# Reading an Antibody Interface on a SnoaL-like Domain Protein

The target was a SnoaL-like domain-containing protein, and the binder was an antibody Fv with a heavy chain (HC) and a light chain (LC). The site posed a mixed chemical problem. Acidic side chains lay close to basic ones, with small greasy patches between them, so a binder had to match charges and also bury nonpolar surface. Every structure and outcome below was computed, and none has been confirmed by experiment.

Target sequence: MTAGAGDAAPATGPGGAQAVDKALRARSAREVFDDHLRLAAEHRFAEDLSRNVSPSCVVLERRGVFRGHAGVGELARLLEEELPGARYAYTNRLVEGRVAFLEWTAQVEGVRVRDGADSFLIEQGWIVAQTIHYTLERVDGGADRPAGP

Starting design: VH: DVQLQESGPSLVKPSQTLSLTCSVTGDSFLAYRWSWIRKFPGNRLEYMGYVKYDGDTYYNPSLKSRISITRDTSKNQYYLDLNSVTTEDTATYYCANDFGDYWGQGTLVTVSA VL: DIVLTQSPATLSVTPGNSVSLSCRASQSIRRRLHWYQQKSHESPRLLIKYAWKRMSGIPSRFRGRGRGTRFRLSINSVETEDFGMYFCQQRKSKNITFGGGTKLEIK

Computed backbone of the complex, before any changes:
């Protein structure tokens, strides 16, 4: 059992940046997946893109196909509008070979997701494809209930 | 990681166009919308607008007749043009991503005869 | 436009003491309020998103709370590096606005 991901000091200069990138591309699918989930939960979007998301990544979800970092950025904004500052919980995580699966819930004032599910294809240290499914449910949190009859 | 740096003149005459460049480093240029914010003397901050990767924009209505924000994705740069400036446009100008977690250092622009 | 009113304008505190900064919105913005710190000669630094969510690397002595129209930023046991300006920002509307700021200064 390996304790702790290395807290490697960031390299400076061109050689350091290339060494960091080489290390990132050598990661297992599980390492990429776990890093992605951590960065997503911490709202560290630029780091997640740089470290984990292929520039040619394709994400499929109910609105259509989102391509590359530009597409992922637009999808991130759509999710922020639907679930602003939501508390996420990862309820199931599976990795087999190059495929990862995530079940999740989210809650924010007035809205929740109970059926979140993503699948990932991870190759050579990159998420190269993802599917996302979820249903938004309105929740009557914080509002006064009308008086009954 | 993302770094932003503003560049452009520090002095502009009234009625001229204020033009600034923001240079962005890192792998995420396409993923963000790119904003300009200014801070007036007296510490008032004003959001000016943004540009998307595809060139679509949003402008603060108070500036809409005078402002243009454009970008060049091949250079990882985006730009501010503010027309017909007055002394009231004297401020420190910042570039930032739309989520607000990356900011340039800011550049003071003085509008004066 | 959504107007954000910050109070007090200036808050003097001895390091080690705790403070609370107020931001009031002219209409409900739910939890779409963000807090920035700006020290002298620095750019703004995002501290807290969505009223409560601390950004990575922000010390736990910073805590945000509130919803609707009333928001607070608390700083427990103020440290010398905390002095500077604090701004709230709303992103409920596309016309993003900032509060007028609170200056936190040494007593």
């Amino acid at each position: 059992m390996t304790a702790g991901a290395g807290d490697a000091a960031p390299a400076t200069g061109p050689g350091g940046a290339q060494a960091v990138d080489k290390a990132l591309r050598a990661r297992s699918a599980r390492e990429v997946f776990d890093d992605h989930l951590r960065l997503a939960a911490e709202h560290r979007f630029a780091e997640d893109l740089s470290r984990n998301v292929s520039p040619s990544c394709v994400v499929l979800e109910r609105r259509g196909v989102f391509r590359g970092h530009a597409g992922v950025g637009e999808l991130a904004r759509l999710l922020e509008e639907e679930l602003p500052g939501a508390r996420y919980a990862y309820t199931n995580r599976l990795v087999e070979g190059r495929v990862a699966f995530l079940e999740w819930t989210a809650q924010v004032e007035g809205v929740r997701v109970r059926d979140g599910a993503d699948s990932f294809l991870i190759e050579q240290g990159w998420i190269v494809a993802q599917t996302i499914h979820y249903t938004l449910e309105r929740v009557d949190g914080g509002a006064d209930r009308p008086a009954g009859p | 990681d993302v770094q932003l740096q503003e560049s452009g003149p520090s002095l502009v005459k009234p009625s001229q166009t204020l033009s600034l460049t923001c240079s962005v480093t890192g792998d995420s240029f396409l993923a963000y919308r790119w904003s300009w914010i200014r801070k007036f003397p007296g510490n008032r901050l004003e959001y000016m607008g943004y540009v998307k990767y595809d060139g679509d924009t949003y402008y603060n209505p108070s500036l809409k007749s005078r402002i243009s924000i454009t970008r060049d994705t091949s250079k990882n740069q985006y730009y501010l043009d503010l027309n017909s400036v007055t002394t009231e446009d004297t401020a420190t100008y910042y570039c930032a991503n739309d989520f607000g977690d990356y900011w340039g250092q800011g550049t003071l622009v003085t509008v004066s005869a | 436009d959504i107007v954000l009113t910050q109070s007090p304008a200036t808050l003097s505190v001895t390091p080690g003491n705790s403070v609370s900064l107020s931001c009031r919105a002219s209409q409900s913005i739910r939890r779409r309020l963000h807090w920035y710190q700006q020290k002298s000669h620095e750019s703004p630094r995002l501290l807290i998103k969505y009223a409560w969510k601390r950004m990575s690397g922000i010390p736990s002595r910073f805590r945000g709370r509130g919803r609707g129209t009333r928001f607070r930023l608390s700083i427990n046991s103020v440290e010398t590096e905390d002095f500077g300006m604090y701004f709230c920002q709303q992103r409920k509307s596309k016309n993003i606005t900032f509060g007028g700021g609170t200056k936190l200064e040494i007593k």

Residues are numbered sequentially along each chain. In the starting model, HC lay over target residues F45, A46, S50, H69, A70, E74 and R77, with CDR-H1 making most of the contacts. LC faced an acidic stretch, E80, E81 and E109, along with P84, G85, R87 and H43. The starting design was the first current lead, and each variant was compared with the lead of the moment.

## 1. HC A31S with HC F99Y

This variant carried two replacements. In CDR-H1, A31 packed against target F45 and H69, and its backbone hydrogen-bonded to R77. In CDR-H3, F99 packed on R77. Each replacement added a hydroxyl group.

With A31S and F99Y introduced together, what we saw was much looser predicted binding, and the starting design remained the current lead. The model did not settle on a placement for the variant, so no new contacts could be read. Added polarity may have suited these packed positions poorly, but the pair cannot tell us which replacement mattered.

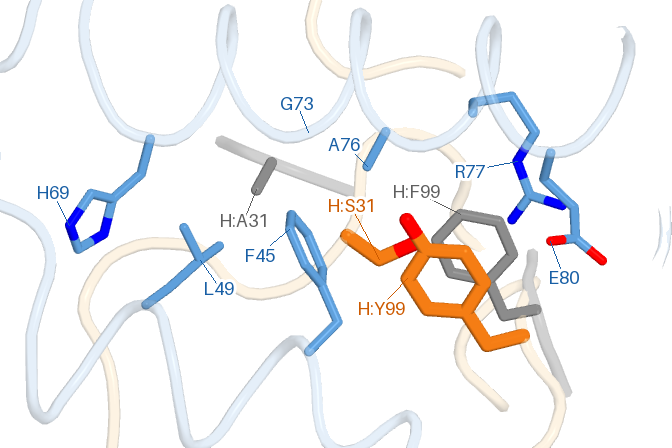
HC A31S and F99Y, with the old side chains in gray, the new ones in orange and target residues, including F45, H69 and R77, in blue. The close-ups each come from a single predicted structure, whose polar contacts are dashed; only those that persist from model to model count as bonds in the text.

## 2. HC Y32V

Y32, also in CDR-H1, packed its aromatic ring on target F45. Valine is smaller and has neither ring nor hydroxyl.

For the Y32V variant, predicted affinity for the target fell sharply relative to the current lead, which was kept. No reliable pose emerged. The likeliest reason is the loss of the large aromatic surface facing F45.

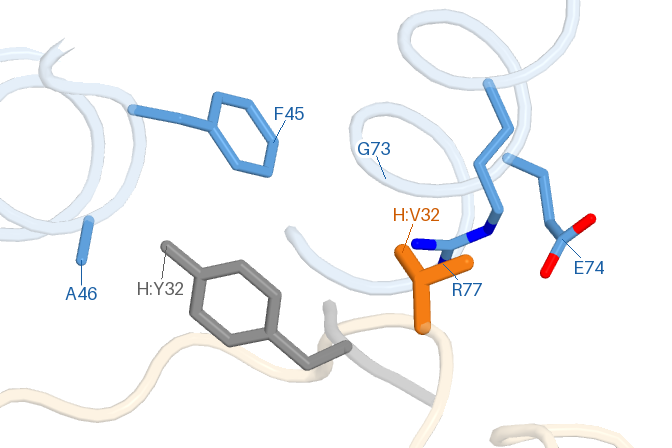
HC Y32V laid onto the earlier design's pose, with target residues F45, A46, G73, E74 and R77.

## 3. HC L30I

L30 sat in CDR-H1 and packed on target A70. Isoleucine has the same number of carbons, but it branches closer to the backbone.

According to the structural model, L30I strongly decreased binding to the target, and the lead did not change. The variant's contacts could not be assigned with confidence. Since both side chains are greasy, shape probably mattered here more than hydrophobicity.

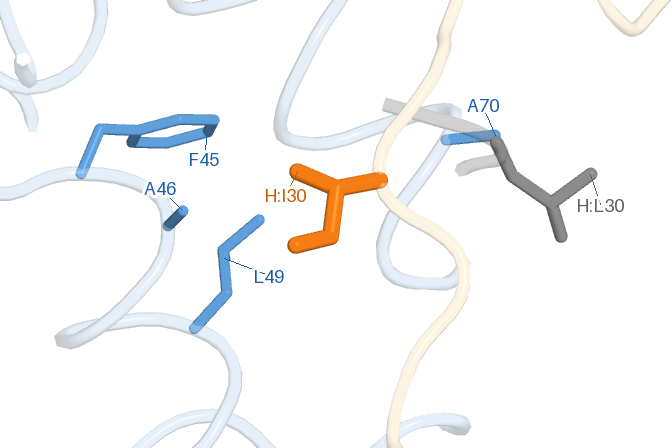
HC L30I beside target residues F45, A46, L49 and A70.

## 4. HC D27Q

D27, at the start of CDR-H1, packed on target S50 and hydrogen-bonded to it, while its backbone hydrogen-bonded to H69. Glutamine is longer and carries no charge.

Following D27Q, the binder was predicted to bind the target far less tightly, so the starting design stayed in place. The model gave no dependable position for Q27. The lost negative charge or the extra length may be to blame, and this variant cannot separate them.

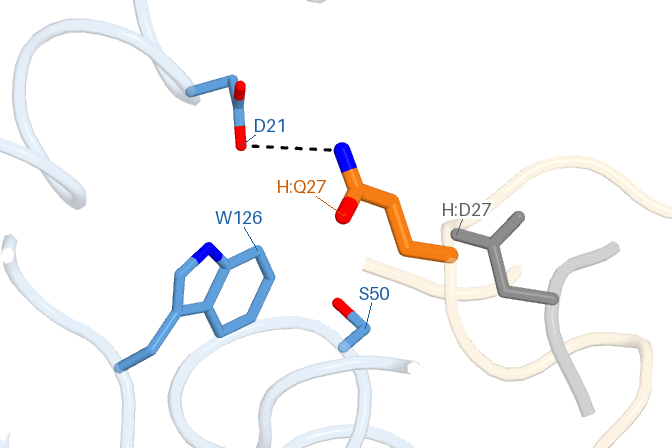
HC D27Q, with target residues D21, S50 and W126.

## 5. HC L30T

This variant returned to L30 and its packing on target A70. Threonine is shorter than leucine and partly polar.

The L30T replacement tended to worsen predicted binding, by a plain margin, and the lead was unchanged. T30 still packed on A70, but the backbone hydrogen bond from HC D27 to H69 was gone. A smaller, more polar side chain probably filled this greasy spot less well.

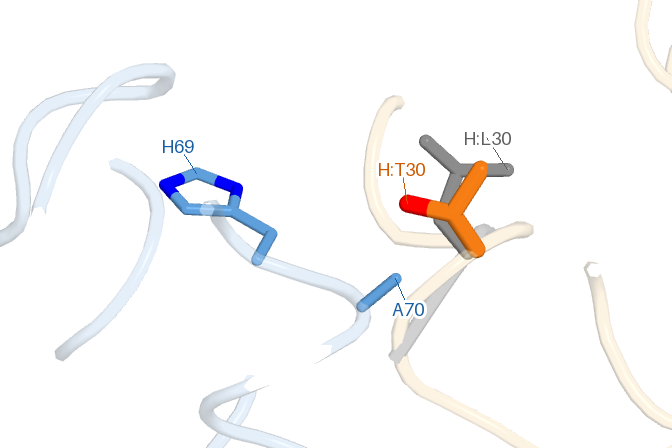
HC L30T, with target residues H69 and A70.

## 6. LC S56F

S56, in CDR-L2, had no steady contact with the target. Phenylalanine put a large aromatic ring where a small polar side chain had been.

S56F was likely, relative to the current lead, beneficial for binding the target, with a plain predicted gain. The variant became the new current lead. F56 packed on target E42 and R44, so the gain plausibly came from surface that serine had left unused. The D27 backbone hydrogen bond to H69 was again absent, which suggests that its loss alone does not spoil a design.

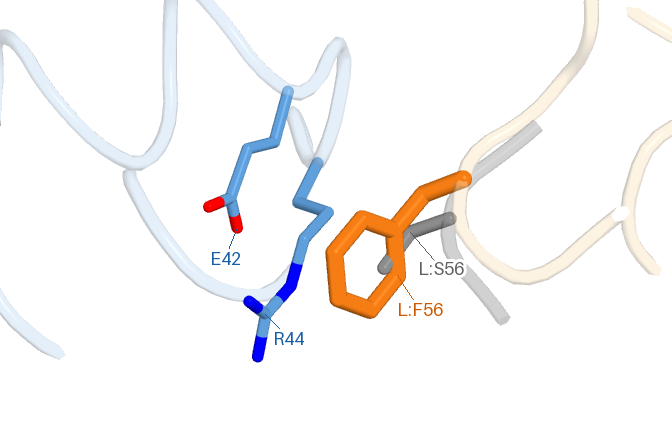
LC S56F, with target residues E42 and R44.

## 7. LC K49R

K49 is a framework residue beside CDR-L2, and it made only slight contact with target H43. Arginine keeps the positive charge but has a bulkier head group.

If K49R was introduced into the lead, what we saw was much looser predicted binding, and the S56F design was retained. The model could not place the variant confidently. Charge was conserved, so the larger head group is the likelier source of trouble, though the sparse contacts do not prove it.

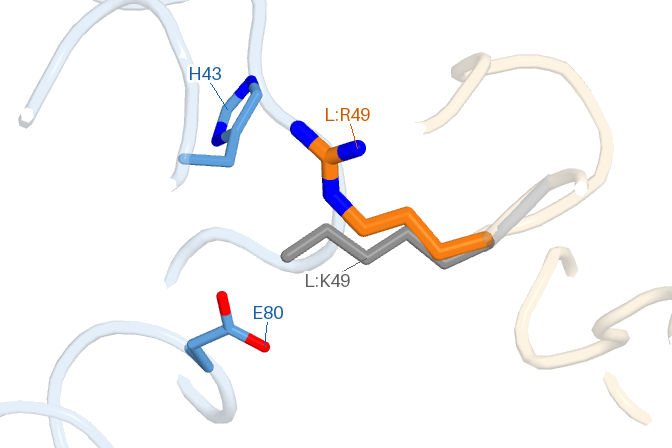
LC K49R laid onto the earlier design's pose, with target residues H43 and E80.

## 8. HC R33N with LC F56Q

In CDR-H1, R33 formed a salt bridge with target E74, but it also packed on R77, placing two positive charges close together. In CDR-L2, F56 packed on E42 and R44. Both replacements were polar and uncharged.

For the R33N and F56Q variant, predicted affinity for the target stayed about level with the current lead, which was kept. N33 still packed on R77 but lost the salt bridge, and Q56 made only marginal contact with E42. The pose shifted: LC W52 gained packing on A147, while LC R67 lost its packing on E109. Relief of the charge clash at R77 may have offset some losses, but the pair leaves this unresolved.

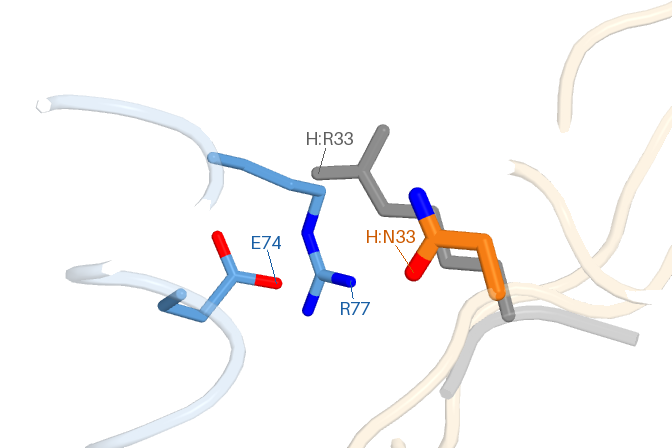
HC R33N, with target residues E74 and R77.

## 9. LC R32K

R32, in CDR-L1, formed a salt bridge with target E81, hydrogen-bonded to that residue's backbone and packed on P84. Lysine keeps the positive charge in a slimmer side chain.

According to the structural model, R32K left binding to the target about unaffected, and the lead stayed as it was. K32 kept its packing on P84 but showed neither of the E81 contacts. The prediction therefore did not seem to depend heavily on them, and the contacts do not show what made up for their loss.

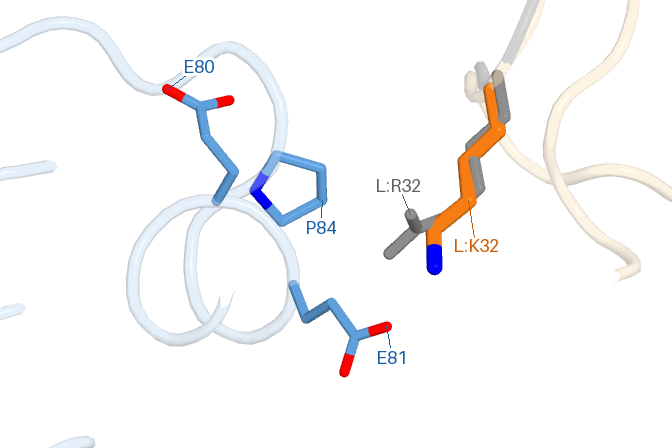
LC R32K, with target residues E80, E81 and P84.

## 10. HC L30V with LC F56H

L30 packed on target A70, and F56 packed on E42 and R44. Valine is a smaller greasy side chain, while histidine is a smaller and more polar aromatic one.

Following L30V and F56H, the binder was predicted to bind the target less tightly, by a plain margin, and the lead was not replaced. V30 packed on H69 and A70, and H56 still reached E42 and R44. The pose shifted, however, and HC D27 lost its hydrogen bond to S50. That loss may have contributed, but neither replacement can be singled out.

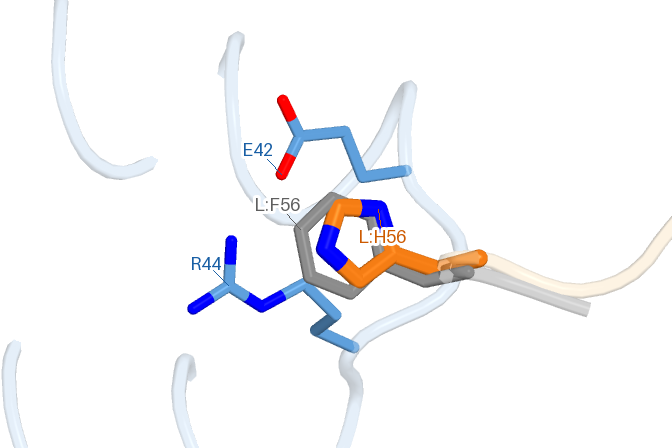
LC F56H, with target residues E42 and R44.

## 11. LC K53R

K53, in CDR-L2, packed on target H43 and G85 and hydrogen-bonded to the backbone of A86. Arginine kept the charge and offered a broader head group.

The K53R replacement tended to improve predicted binding, by a plain margin, and the variant became the current lead, now carrying both S56F and K53R. R53 packed on H43 only, while the D27 backbone hydrogen bond to H69 returned. The local contacts became fewer, so they do not explain the gain.

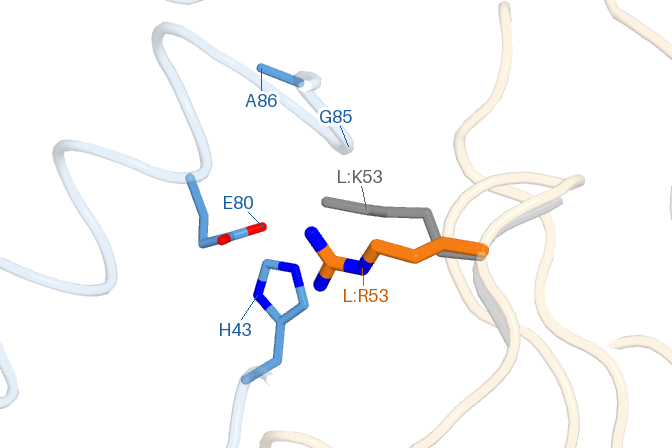
LC K53R, with target residues H43, E80, G85 and A86.

## 12. LC K49R with LC Y50F

In the lead, K49 had no steady contact with the target. Its neighbor Y50, in CDR-L2, hydrogen-bonded to E80 and packed on E80, P84 and G85. Y50F removed only the hydroxyl, and K49R enlarged the basic head group.

K49R with Y50F was likely, relative to the current lead, highly detrimental to binding the target, so the lead held. The model offered no trustworthy pose. K49R had already been predicted to do great harm alone, in an earlier lead, so this result says little about Y50F.

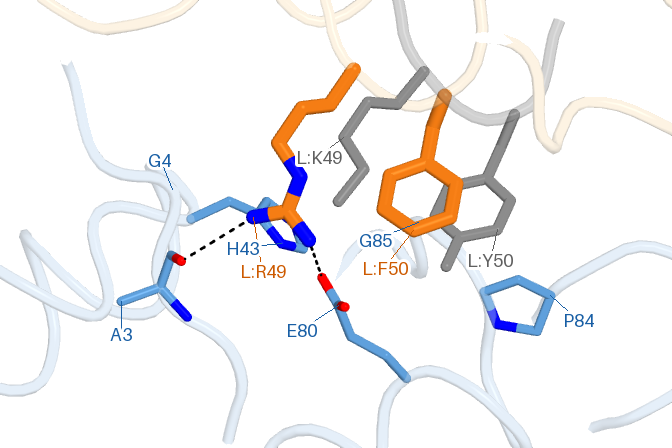
LC Y50F and K49R, with target residues that include H43, E80, P84 and G85.

## 13. LC Y50N

Here Y50, with its hydrogen bond to target E80 and its packing on E80, P84 and G85, gave way to asparagine, which is small, polar and not aromatic.

With Y50N introduced, what we saw was much looser predicted binding, and the lead was unchanged. The binder adopted a different pose, in which N50 had no steady contact with the target. Losing the ring probably removed an important packing surface.

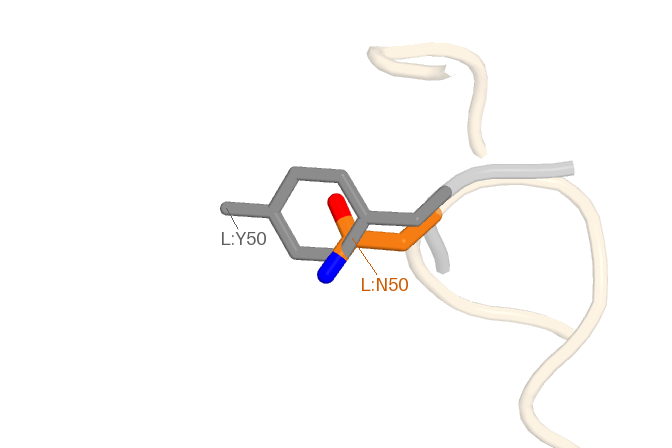
LC Y50N, with the old binder laid onto the new pose and no target residue close enough to be drawn.

## 14. LC R53T

R53, carried in the lead, packed on target H43. Threonine is much shorter and has no charge.

For the R53T variant, predicted affinity for the target fell sharply relative to the current lead, which was retained. The new contacts could not be resolved. Loss of reach, of positive charge, or of both is the probable cause.

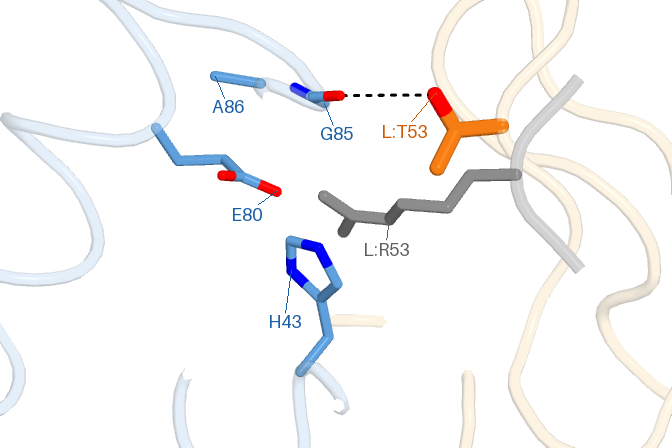
LC R53T, with target residues H43, E80, G85 and A86.

## 15. HC Y32L

In the lead, Y32 packed on target F45 and A46, and its side chain hydrogen-bonded to the backbone of A46. Leucine is greasy and fairly large, but it has no ring and no hydroxyl.

According to the structural model, Y32L strongly decreased binding to the target, and the lead stood. Again no firm pose was found. As with valine, greasiness alone did not seem to replace what tyrosine supplied.

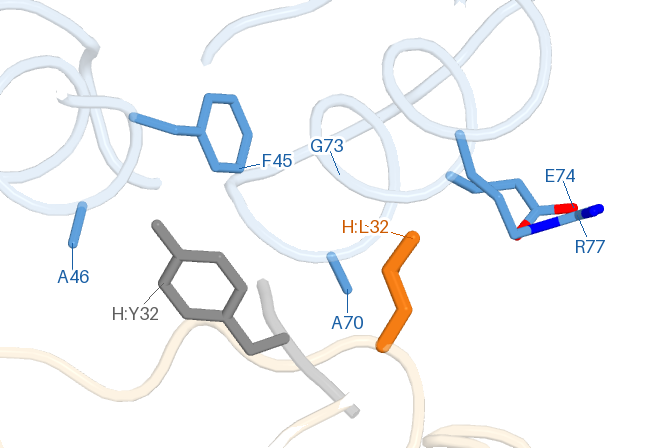
HC Y32L, with target residues that include F45, A46, A70, E74 and R77.

## 16. HC L30T with LC F56S

L30 packed on target A70, and F56 packed on E42 and R44. This variant shortened the first side chain and restored the starting serine at the second position.

Following L30T and F56S, the binder was predicted to bind the target far less tightly, and the lead was kept. T30 made only light contact with H69 and A70, and S56 just grazed D7. The pose shifted. LC R53 gained a hydrogen bond to the backbone of A86, but HC D27 lost its packing on S50 and its backbone hydrogen bond to H69. Reduced packing at both positions is a reasonable explanation, with the shares unknown.

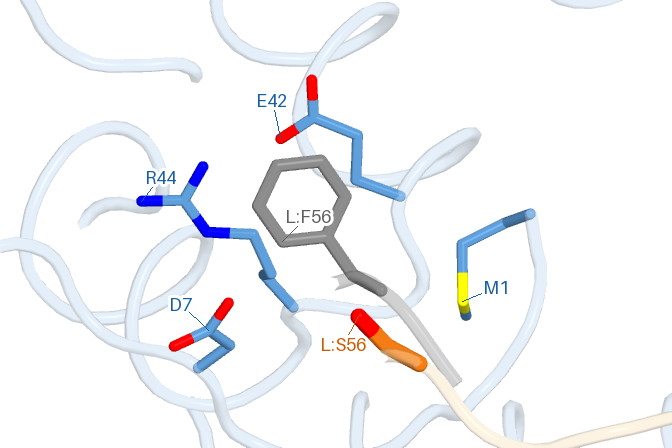
LC F56S, with target residues M1, D7, E42 and R44.

## 17. HC R33Y with LC Y50F

R33 still paired its salt bridge to target E74 with an unfavorable closeness to R77. Y50 still hydrogen-bonded to E80 and packed on E80, P84 and G85. R33Y exchanged a charge for an aromatic ring with a hydroxyl, and Y50F removed a hydroxyl.

The R33Y and Y50F pair tended to improve predicted binding, by a plain margin, and became the current lead. Y33 hydrogen-bonded to E74 and packed on E74 and R77, while F50 kept all of the packing of Y50. The pose shifted: LC K49 gained a salt bridge with E80, while D27 lost its packing on S50 and A31 its packing on F45. Removing the positive charge near R77 may have helped, but credit cannot be divided between the two replacements.

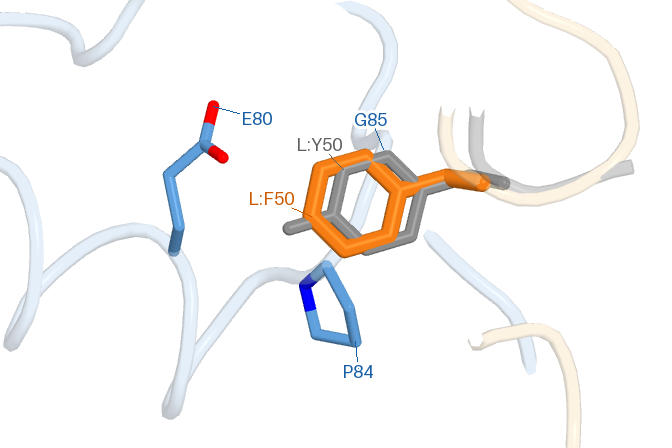
LC Y50F, with target residues E80, P84 and G85.

## The final design

This last lead was the overall best, with S56F, K53R and Y50F in LC and R33Y in HC. It was predicted to bind far better than the starting design.

Final design: VH: DVQLQESGPSLVKPSQTLSLTCSVTGDSFLAYYWSWIRKFPGNRLEYMGYVKYDGDTYYNPSLKSRISITRDTSKNQYYLDLNSVTTEDTATYYCANDFGDYWGQGTLVTVSA VL: DIVLTQSPATLSVTPGNSVSLSCRASQSIRRRLHWYQQKSHESPRLLIKFAWRRMFGIPSRFRGRGRGTRFRLSINSVETEDFGMYFCQQRKSKNITFGGGTKLEIK

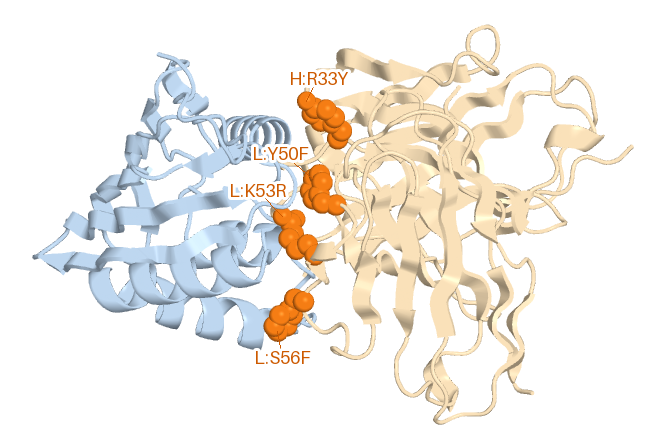
The whole final complex, with the target in pale blue, the binder in pale orange and the side chains that differ from the start as orange spheres.

## What this target wants from a binder

The predictions favor an aromatic, hydrogen-bonding side chain at HC 32, against target F45 and A46. Tyrosine served there, and both valine and leucine were predicted to be far worse. At HC 30, beside A70, they favor leucine. Isoleucine and threonine each fell behind alone, and valine did so in a pair. At HC 27, aspartate is the safer choice near S50, since glutamine was predicted to be much worse.

HC 33 lies between acidic E74 and basic R77. Tyrosine can address both without bringing a positive charge near R77, although it was tested only alongside Y50F. HC A31 and F99 are best left alone together, because their joint replacement fared badly and neither was tested singly.

On the light chain, position 50 appears to need an aromatic ring against E80, P84 and G85. Phenylalanine was accepted in the final pair, whereas asparagine was not. Position 53 favors a long, positively charged side chain, with arginine ahead of lysine and threonine far behind. Position 49 favors lysine, and even arginine is best avoided. Position 32 accepted either basic residue near E81 and P84.

Phenylalanine at LC 56 improved on serine by reaching E42 and R44. How strictly that ring is needed remains open, because glutamine there held level when paired with R33N. Other modelled contacts, such as HC D98 with R77 and LC R31 and R67 with E109, match opposite charges sensibly, but no replacement tested them. Overall, the predictions favor well-filled aromatic contacts and matched charges, and they warn against shrinking side chains that already pack well.